Biochemist: The target is an RNA polymerase sigma-70 factor from Fulvivirgaceae, possibly just one domain.

Target sequence: MREKDLIRKIRNGNEKAFRQLYTLHFHKIANYAFRLLRSEEDTREVVQDVFLKIWNKRRELNPETPLTHLLFKITKFTAIDAIRKQQTRPRIVPLGEAHQEYLLSFDNELNSRELQATYTKMLERLPEKRKRIFQMSRDENLSHREIAERLDISVKTVETHIRLALQQFREYLKDQSNTLMLIILFLLE

Starting minibinder: SLSKKERRDKITGYLIRILIELIDDTIDAMIIAKKSGDPNAKEIFDKLDKVAKFLIFPLKILIIIG

A model of the two together, with the target as the first chain:
């Protein structure tokens, strides 16, 4: 069934279509949320919240817009909000749209250029197959199982390529990074 | 005891949380500076903007590599 047809049915309250959507996207959304939350419990809660938000606003879904982009956007916002709610320190300025907008719209040309250049250089140091697998995981947000299926390789092979890519990135960053990043990389060793 | 990956995940999670809090505090200071009426408000705002950007780069890298 095409995703557009699922969205149309979901807009009309079709719970079976919604369960299909959930099954199709659950692992990708959970993997993405975990990279932010680093907690399986928090990830599970955020994923549930994401899909609840989709169901509650189902009439507003646009079948012509890729749902994947909307899902990842909602997941990022929901995960960051969950993190902010765990912080116990009293706030002088209430958390609001400015805080969220700043993190999402932090695209000043210098900082964006530096991040893009760093990411590109890290990818260029990888063997072509490992680079492709990493991009499928991080840029396309595919699950390890989906990557394995598309490339006709085992899930363990995908996981090994991701692990090795991350090791190479950490070594590259140690050689190229500013003081704050060097402290962070030291703590991760 | 925890595996190396599990320890790295835990530390990454703490660092992400710390960075988000620091970025939010910097944004708070930017909002306060903008409302202050201080003759130097723009200079203060611009310096705080640079601090926020300094913190965002490692946050984004941690999300990718963590």
């Amino acid at each position: 069934m095409r995703e557009k047809d699922l969205i149309r049915k979901i807009r009309n309250g079709n719970e079976k279509a919604f369960r299909q959507l959930y099954t199709l996207h659950f692992h990708k959304i959970a993997n993405y949320a975990f990279r932010l939350l680093r907690s399986e419990e928090d990830t599970r809660e955020v994923v549930q919240d994401v899909f609840l938000k989709i169901w509650n606003k189902r009439r507003e879904l646009n079948p012509e817009t890729p749902l994947t982009h909307l899902l990842f956007k909602i997941t990022k916002f929901t995960a960051i909000d969950a993190i902010r709610k765990q912080q116990t320190r009293p706030r002088i300025v209430p958390l609001g749209e400015a805080h969220q907008e700043y993190l999402l719209s932090f695209d000043n040309e210098l900082n964006s250029r530096e991040l893009q250049a760093t990411y590109t250089k890290m990818l260029e140091r990888l063997p072509e197959k490992r680079k492709r697998i990493f991009q499928m995981s991080r840029d396309e947000n595919l699950s390890h199982r989906e990557i394995a299926e598309r490339l006709d390789i085992s899930v363990k092979t995908v996981e090994t390529h991701i692990r090795l890519a991350l090791q190479q990135f950490r070594e590259y960053l140690k050689d190229q990074s500013n003081t704050l990043m060097l402290i962070i990389l030291f703590l991760l060793e | 005891s925890l595996s190396k990956k599990e320890r790295r995940d835990k530390i990454t999670g703490y660092l992400i949380r710390i960075l988000i809090e620091l970025i939010d505090d910097t944004i708070d200071a930017m909002i306060i500076a903008k409302k202050s009426g201080d003759p130097n408000a723009k200079e203060i705002f611009d310096k705080l903007d640079k601090v926020a950007k300094f913190l965002i780069f490692p946050l984004k890298i941690l999300i990718i590599i963590g």

Structural biologist: All the structures and binding effects we discuss are computed, not measured.

Biochemist: The first step mutates binder K60, which rests against target L115. Does K60N show enhanced predicted affinity over the start?

Structural biologist: Yes, enhanced, so it carries forward. N60 keeps L115 and hydrogen-bonds to target K76 and D107. A neutral amide probably suits this pair of opposite charges better than another lysine does.

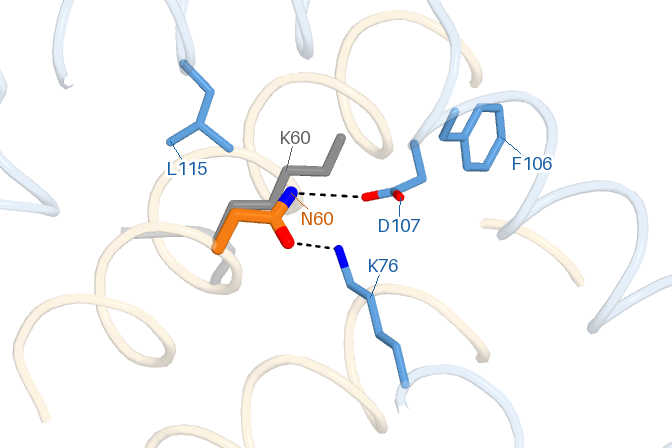
K60N beside target K76, D107 and L115, with the old side chain gray, the new one orange and target residues blue. Only one of the repeated predictions is pictured each time, with dashes for its possible hydrogen bonds; only those that persist from model to model count as bonds in the text.

Biochemist: Binder D9 forms a salt bridge with target R38, and P58 touches target L180. Would dropping the D9M, P58L variant mean missing a better predicted binder?

Structural biologist: No, it is predicted to bind about the same. M9 trades the bridge for packing against target F34 and R38, while L58 adds target M181. We keep only K60N.

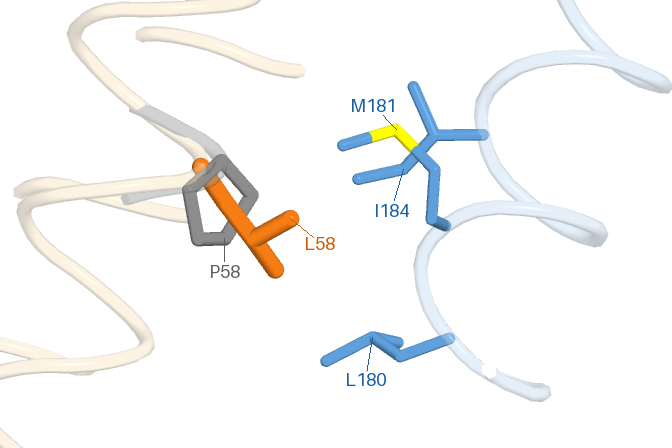
P58L near target L180, M181 and I184.

Biochemist: Is D9M alone, changing that same R38 partner, expected to bind more tightly or more loosely than the best design so far?

Structural biologist: Neither. Methionine again lies against target F34 and R38, so either the bridge contributes little or the packing compensates.

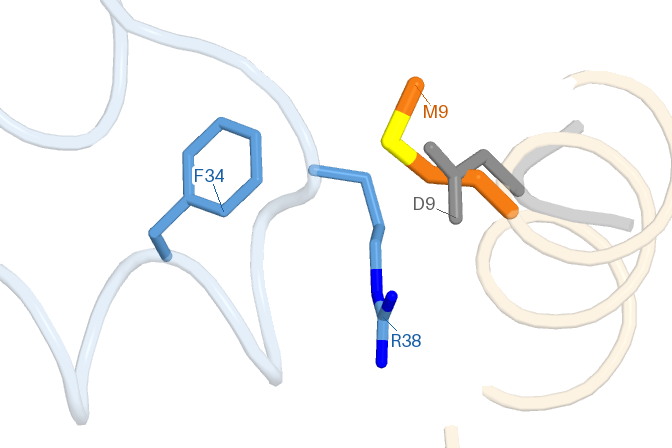
D9M near target F34 and R38.

Biochemist: Binder R7 grazes target E189. R8 sits near the like-charged target R170, touching target L188 and hydrogen-bonding to its backbone. How does R7P with R8Q alter the modelled interaction?

Structural biologist: It leaves it essentially unaltered. P7 makes no lasting contact, and Q8 preserves the L188 interactions. Removing the apparent repulsion brings no evident benefit in this pair.

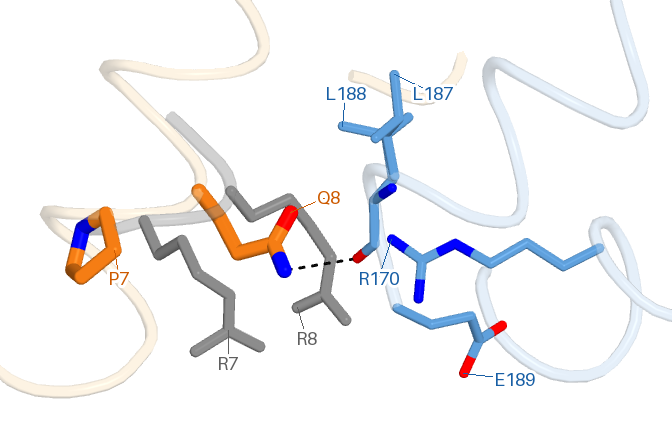
R7P and R8Q near target R170, L188 and E189.

Biochemist: Binder D28 bridges to target R91, hydrogen-bonds to H99 and touches V93. Binder F45 and I65 meet target Y102 and F169, respectively. Rank D28L, F45L, I65V against the best design so far.

Structural biologist: They look equivalent in the predictions. L28 and L45 largely disengage, while V65 keeps F169 and makes a backbone hydrogen bond to target R170. The contacts don't explain why those losses are tolerated.

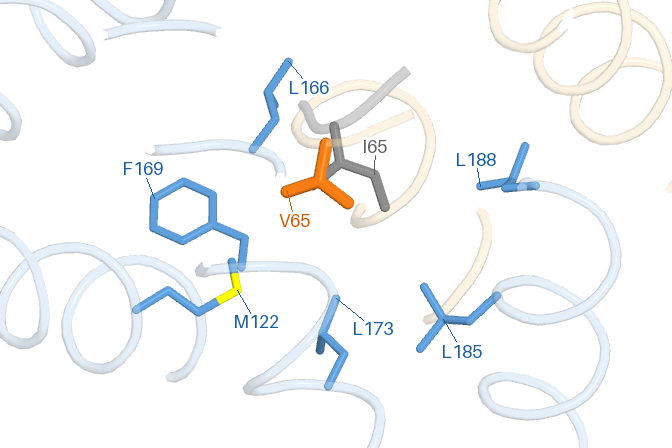
I65V near target L166, F169 and L173.

Biochemist: Next come R8D, I16M and D28Y. Binder R8 holds target L188, I16 meets target L36, and D28 engages target R91, V93 and H99. Is predicted affinity enhanced?

Structural biologist: No, diminished. D8 and M16 only brush the target, and Y28 retains just V93. D28's polar contacts were expendable in the previous combination, so weaker packing at 8 or 16 may matter, though no mutation is isolated.

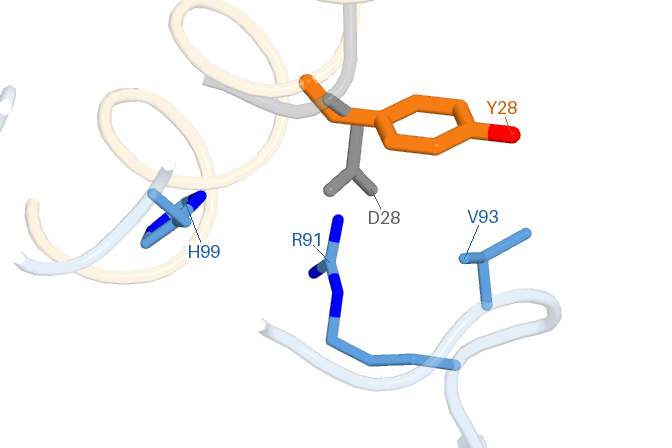
D28Y near target R91, V93 and H99.

Biochemist: Binder R7 and D49 skim target E189 and F106, respectively, while K53 touches F106 and pairs with target E109. If I drop R7K, D49E, K53R, do I miss a predicted gain?

Structural biologist: No, it comes out about the same. K7 has no stable partner, E49 reaches F106, and R53 reproduces lysine's contacts. Preserving every charge probably leaves the chemistry much as it was.

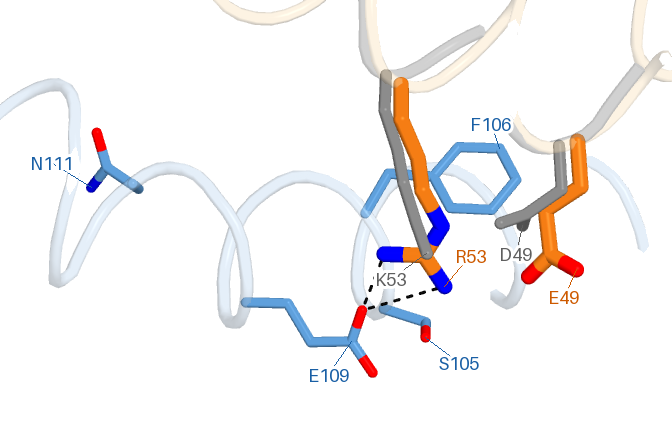
D49E and K53R near target F106 and E109.

Biochemist: Binder I20 nestles against target I80 and I83, and F57 against target E114, L115 and T118. Is predicted binding tighter or looser with I20M and F57H?

Structural biologist: Looser. M20 keeps both isoleucine contacts, but H57 loses its hold on the target. The smaller, more polar ring plausibly covers that patch poorly, although I20M could contribute.

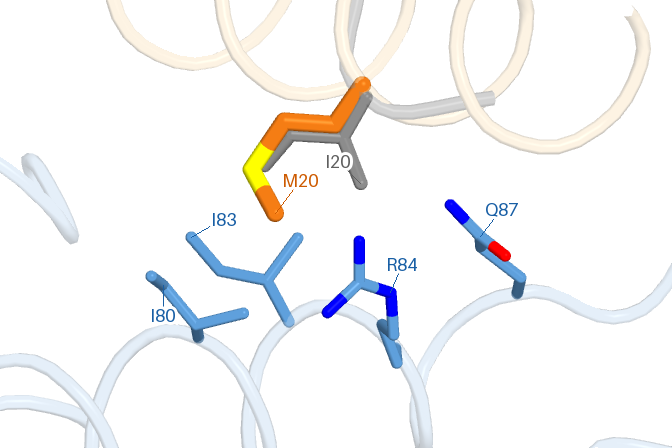
I20M near target I80 and I83.

Biochemist: Binder T12 touches target R38, I20 meets target I80 and I83, and I61 meets target L115 and M181. What do T12Q, I20Y and I61L do to the modelled interaction?

Structural biologist: They diminish it. Yet all keep their partners, Q12 adds an R38 hydrogen bond and target L188, and L61 adds target T118. Elsewhere, binder I16 and I27 lose packing. Perhaps bulky Y20 disturbs the helix's fit, but the cause is unresolved.

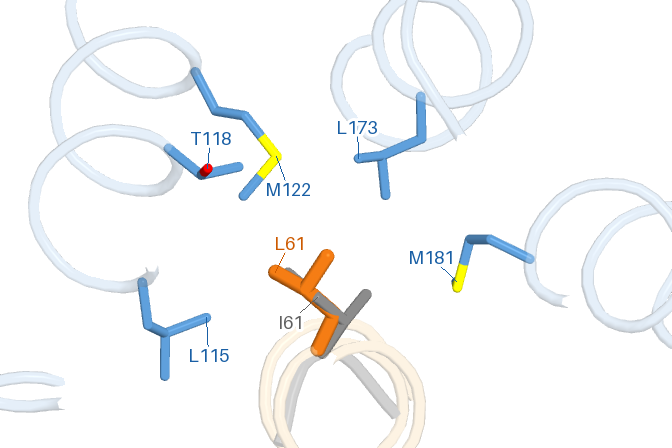
I61L near target L115, T118 and M181.

Biochemist: Binder E21 lies against target Q87, K47 has no regular target partner, and P58 touches target L180. Rank E21P, K47A, P58L against the best design so far.

Structural biologist: The variant is predicted to be stronger, so all three join K60N. P21 keeps Q87, A47 stays clear, and L58 adds target I184. Leucine may fill that hydrophobic patch and favor a regular helix, but P58L brought no gain alongside D9M, so it cannot take sole credit.

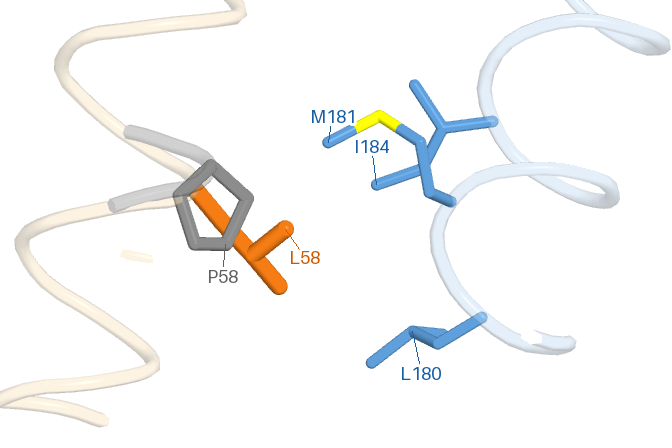
P58L beside target L180, M181 and I184.

Biochemist: Binder F57 covers target E114, L115 and T118. I63 touches target R35 and L36, with a backbone hydrogen bond to R38. Does F57T with I63D enhance predicted affinity over the updated design?

Structural biologist: No, it falls. T57 only grazes target N111 and L115. D63 gains a salt bridge to R35 and a backbone bond to target R138, but loses L36. Those polar contacts apparently cannot replace the lost hydrophobic packing.

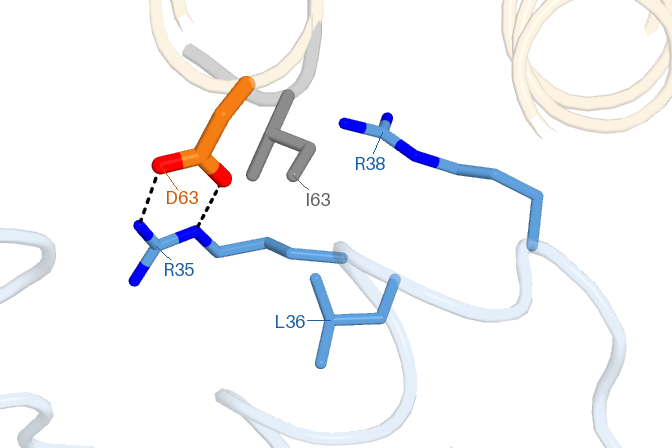
I63D near target R35, L36 and R38.

Biochemist: In the current model, binder D49 hydrogen-bonds to target Y102, and N60's only steady partner is target L115. Would discarding D49F, N60Y forfeit a better predicted binder?

Structural biologist: No, it looks comparable. F49 meets target F106, while Y60 spreads over target K76, D107, L110 and L115, hydrogen-bonding to D107. Like asparagine, tyrosine offers a neutral polar group, but the extra packing yields no net gain.

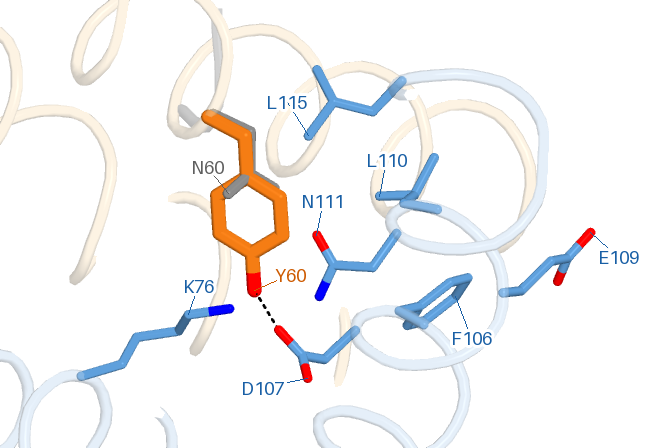
N60Y near target K76, D107, L110 and L115.

Biochemist: Binder F54 leans on target N178. Should F54Y bind more tightly or more loosely in the predictions?

Structural biologist: Neither. Y54 hydrogen-bonds to N178, but that bond may merely replace one with water.

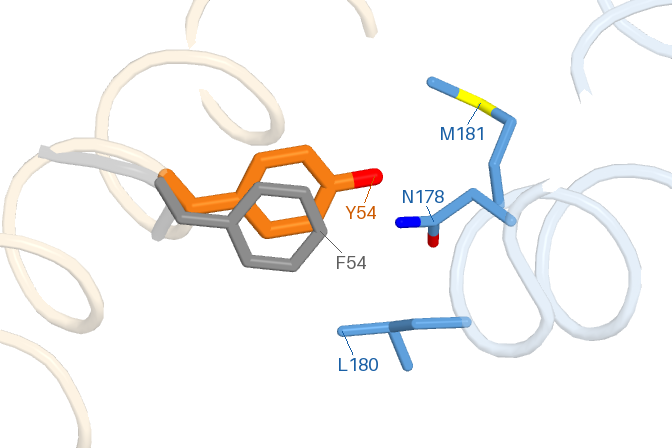
F54Y near target N178 and L180.

Biochemist: Back to binder F57, against target E114, L115 and T118. How does F57W alter the modelled interaction?

Structural biologist: It leaves its strength about unchanged. W57 keeps L115 and exchanges the other contacts for target M181. Given the declines in the histidine and threonine combinations, a large hydrophobic ring seems to be what counts.

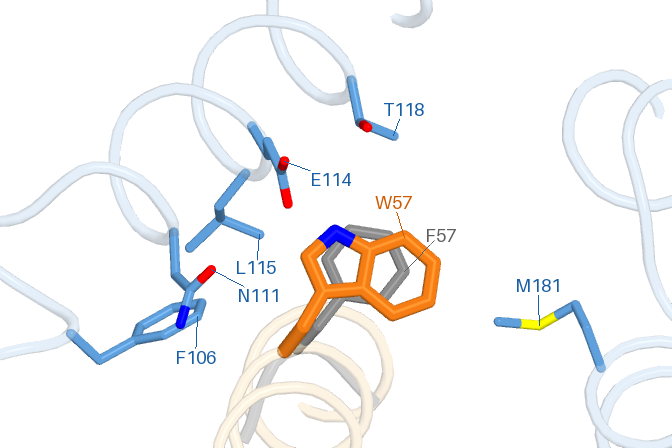
F57W near target E114, L115, T118 and M181.

Biochemist: Binder D9 touches target F34 and bridges to R38, while D49 hydrogen-bonds to target Y102. Rank D9G with D49V against the best design so far.

Structural biologist: The variant appears stronger in the predictions, and both mutations stay. G9 scarcely reaches R38, and V49 settles against target F106. Binder D24 also gains a bridge to target R91 and a hydrogen bond to H99. Valine may suit F106, but the combinations with E49 and F49 reached it without improving, so the credit stays with the pair.

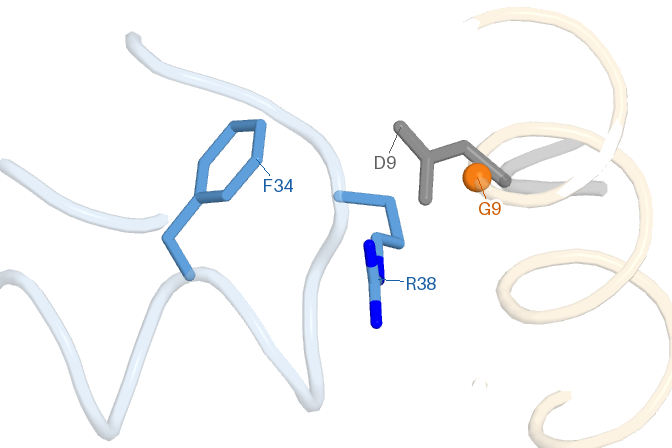
D9G near target F34 and R38.

Biochemist: Which design is best overall?

Structural biologist: That one, carrying D9G, E21P, K47A, D49V, P58L and K60N. Its predicted binding is far better than the start's, with a confidently modelled interface.

Final sequence: SLSKKERRGKITGYLIRILIPLIDDTIDAMIIAKKSGDPNAKEIFDALVKVAKFLIFLLNILIIIG

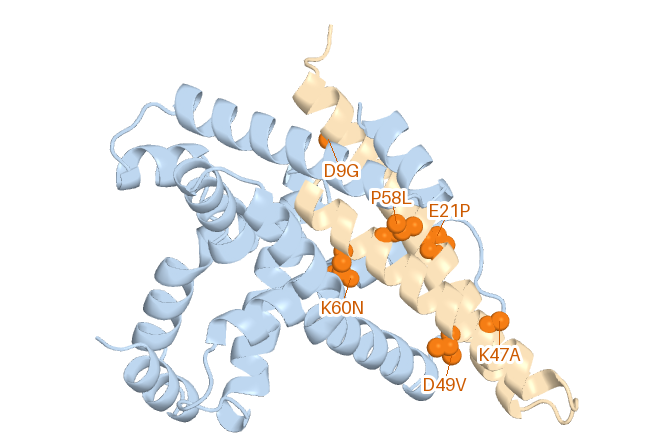
The final complex, with the target pale blue, the binder pale orange and mutated side chains as orange spheres.

Biochemist: So what does this target want from a binder?

Structural biologist: The predictions favor broad hydrophobic packing from both helices. On the binder's first helix, I11, I16 and I20 cover target L188, L36 and the I80–I83 patch, while I27, M30 and I31 meet target Y102. On the second, V49 and I56 meet target F106, a large aromatic at 57 covers target L115, and aliphatic residues at 58, 61 and 63–65 reach target M181, L36, F134 and F169.

Among polar groups, they favor neutral asparagine over lysine at binder 60, beside target K76 and D107, the clearest single-mutation gain. The best model also pairs binder R17 with target D42, and binder D24, D25 and D28 with target R84, R89 and R91. The charges at binder 9 and 49 appear dispensable.

They argue against small or polar residues at binder 57, aspartate at 8 or 63, and replacing I16 or I20, though each warning rests on combined mutations. Extra contacts alone do not ensure a better predicted binder.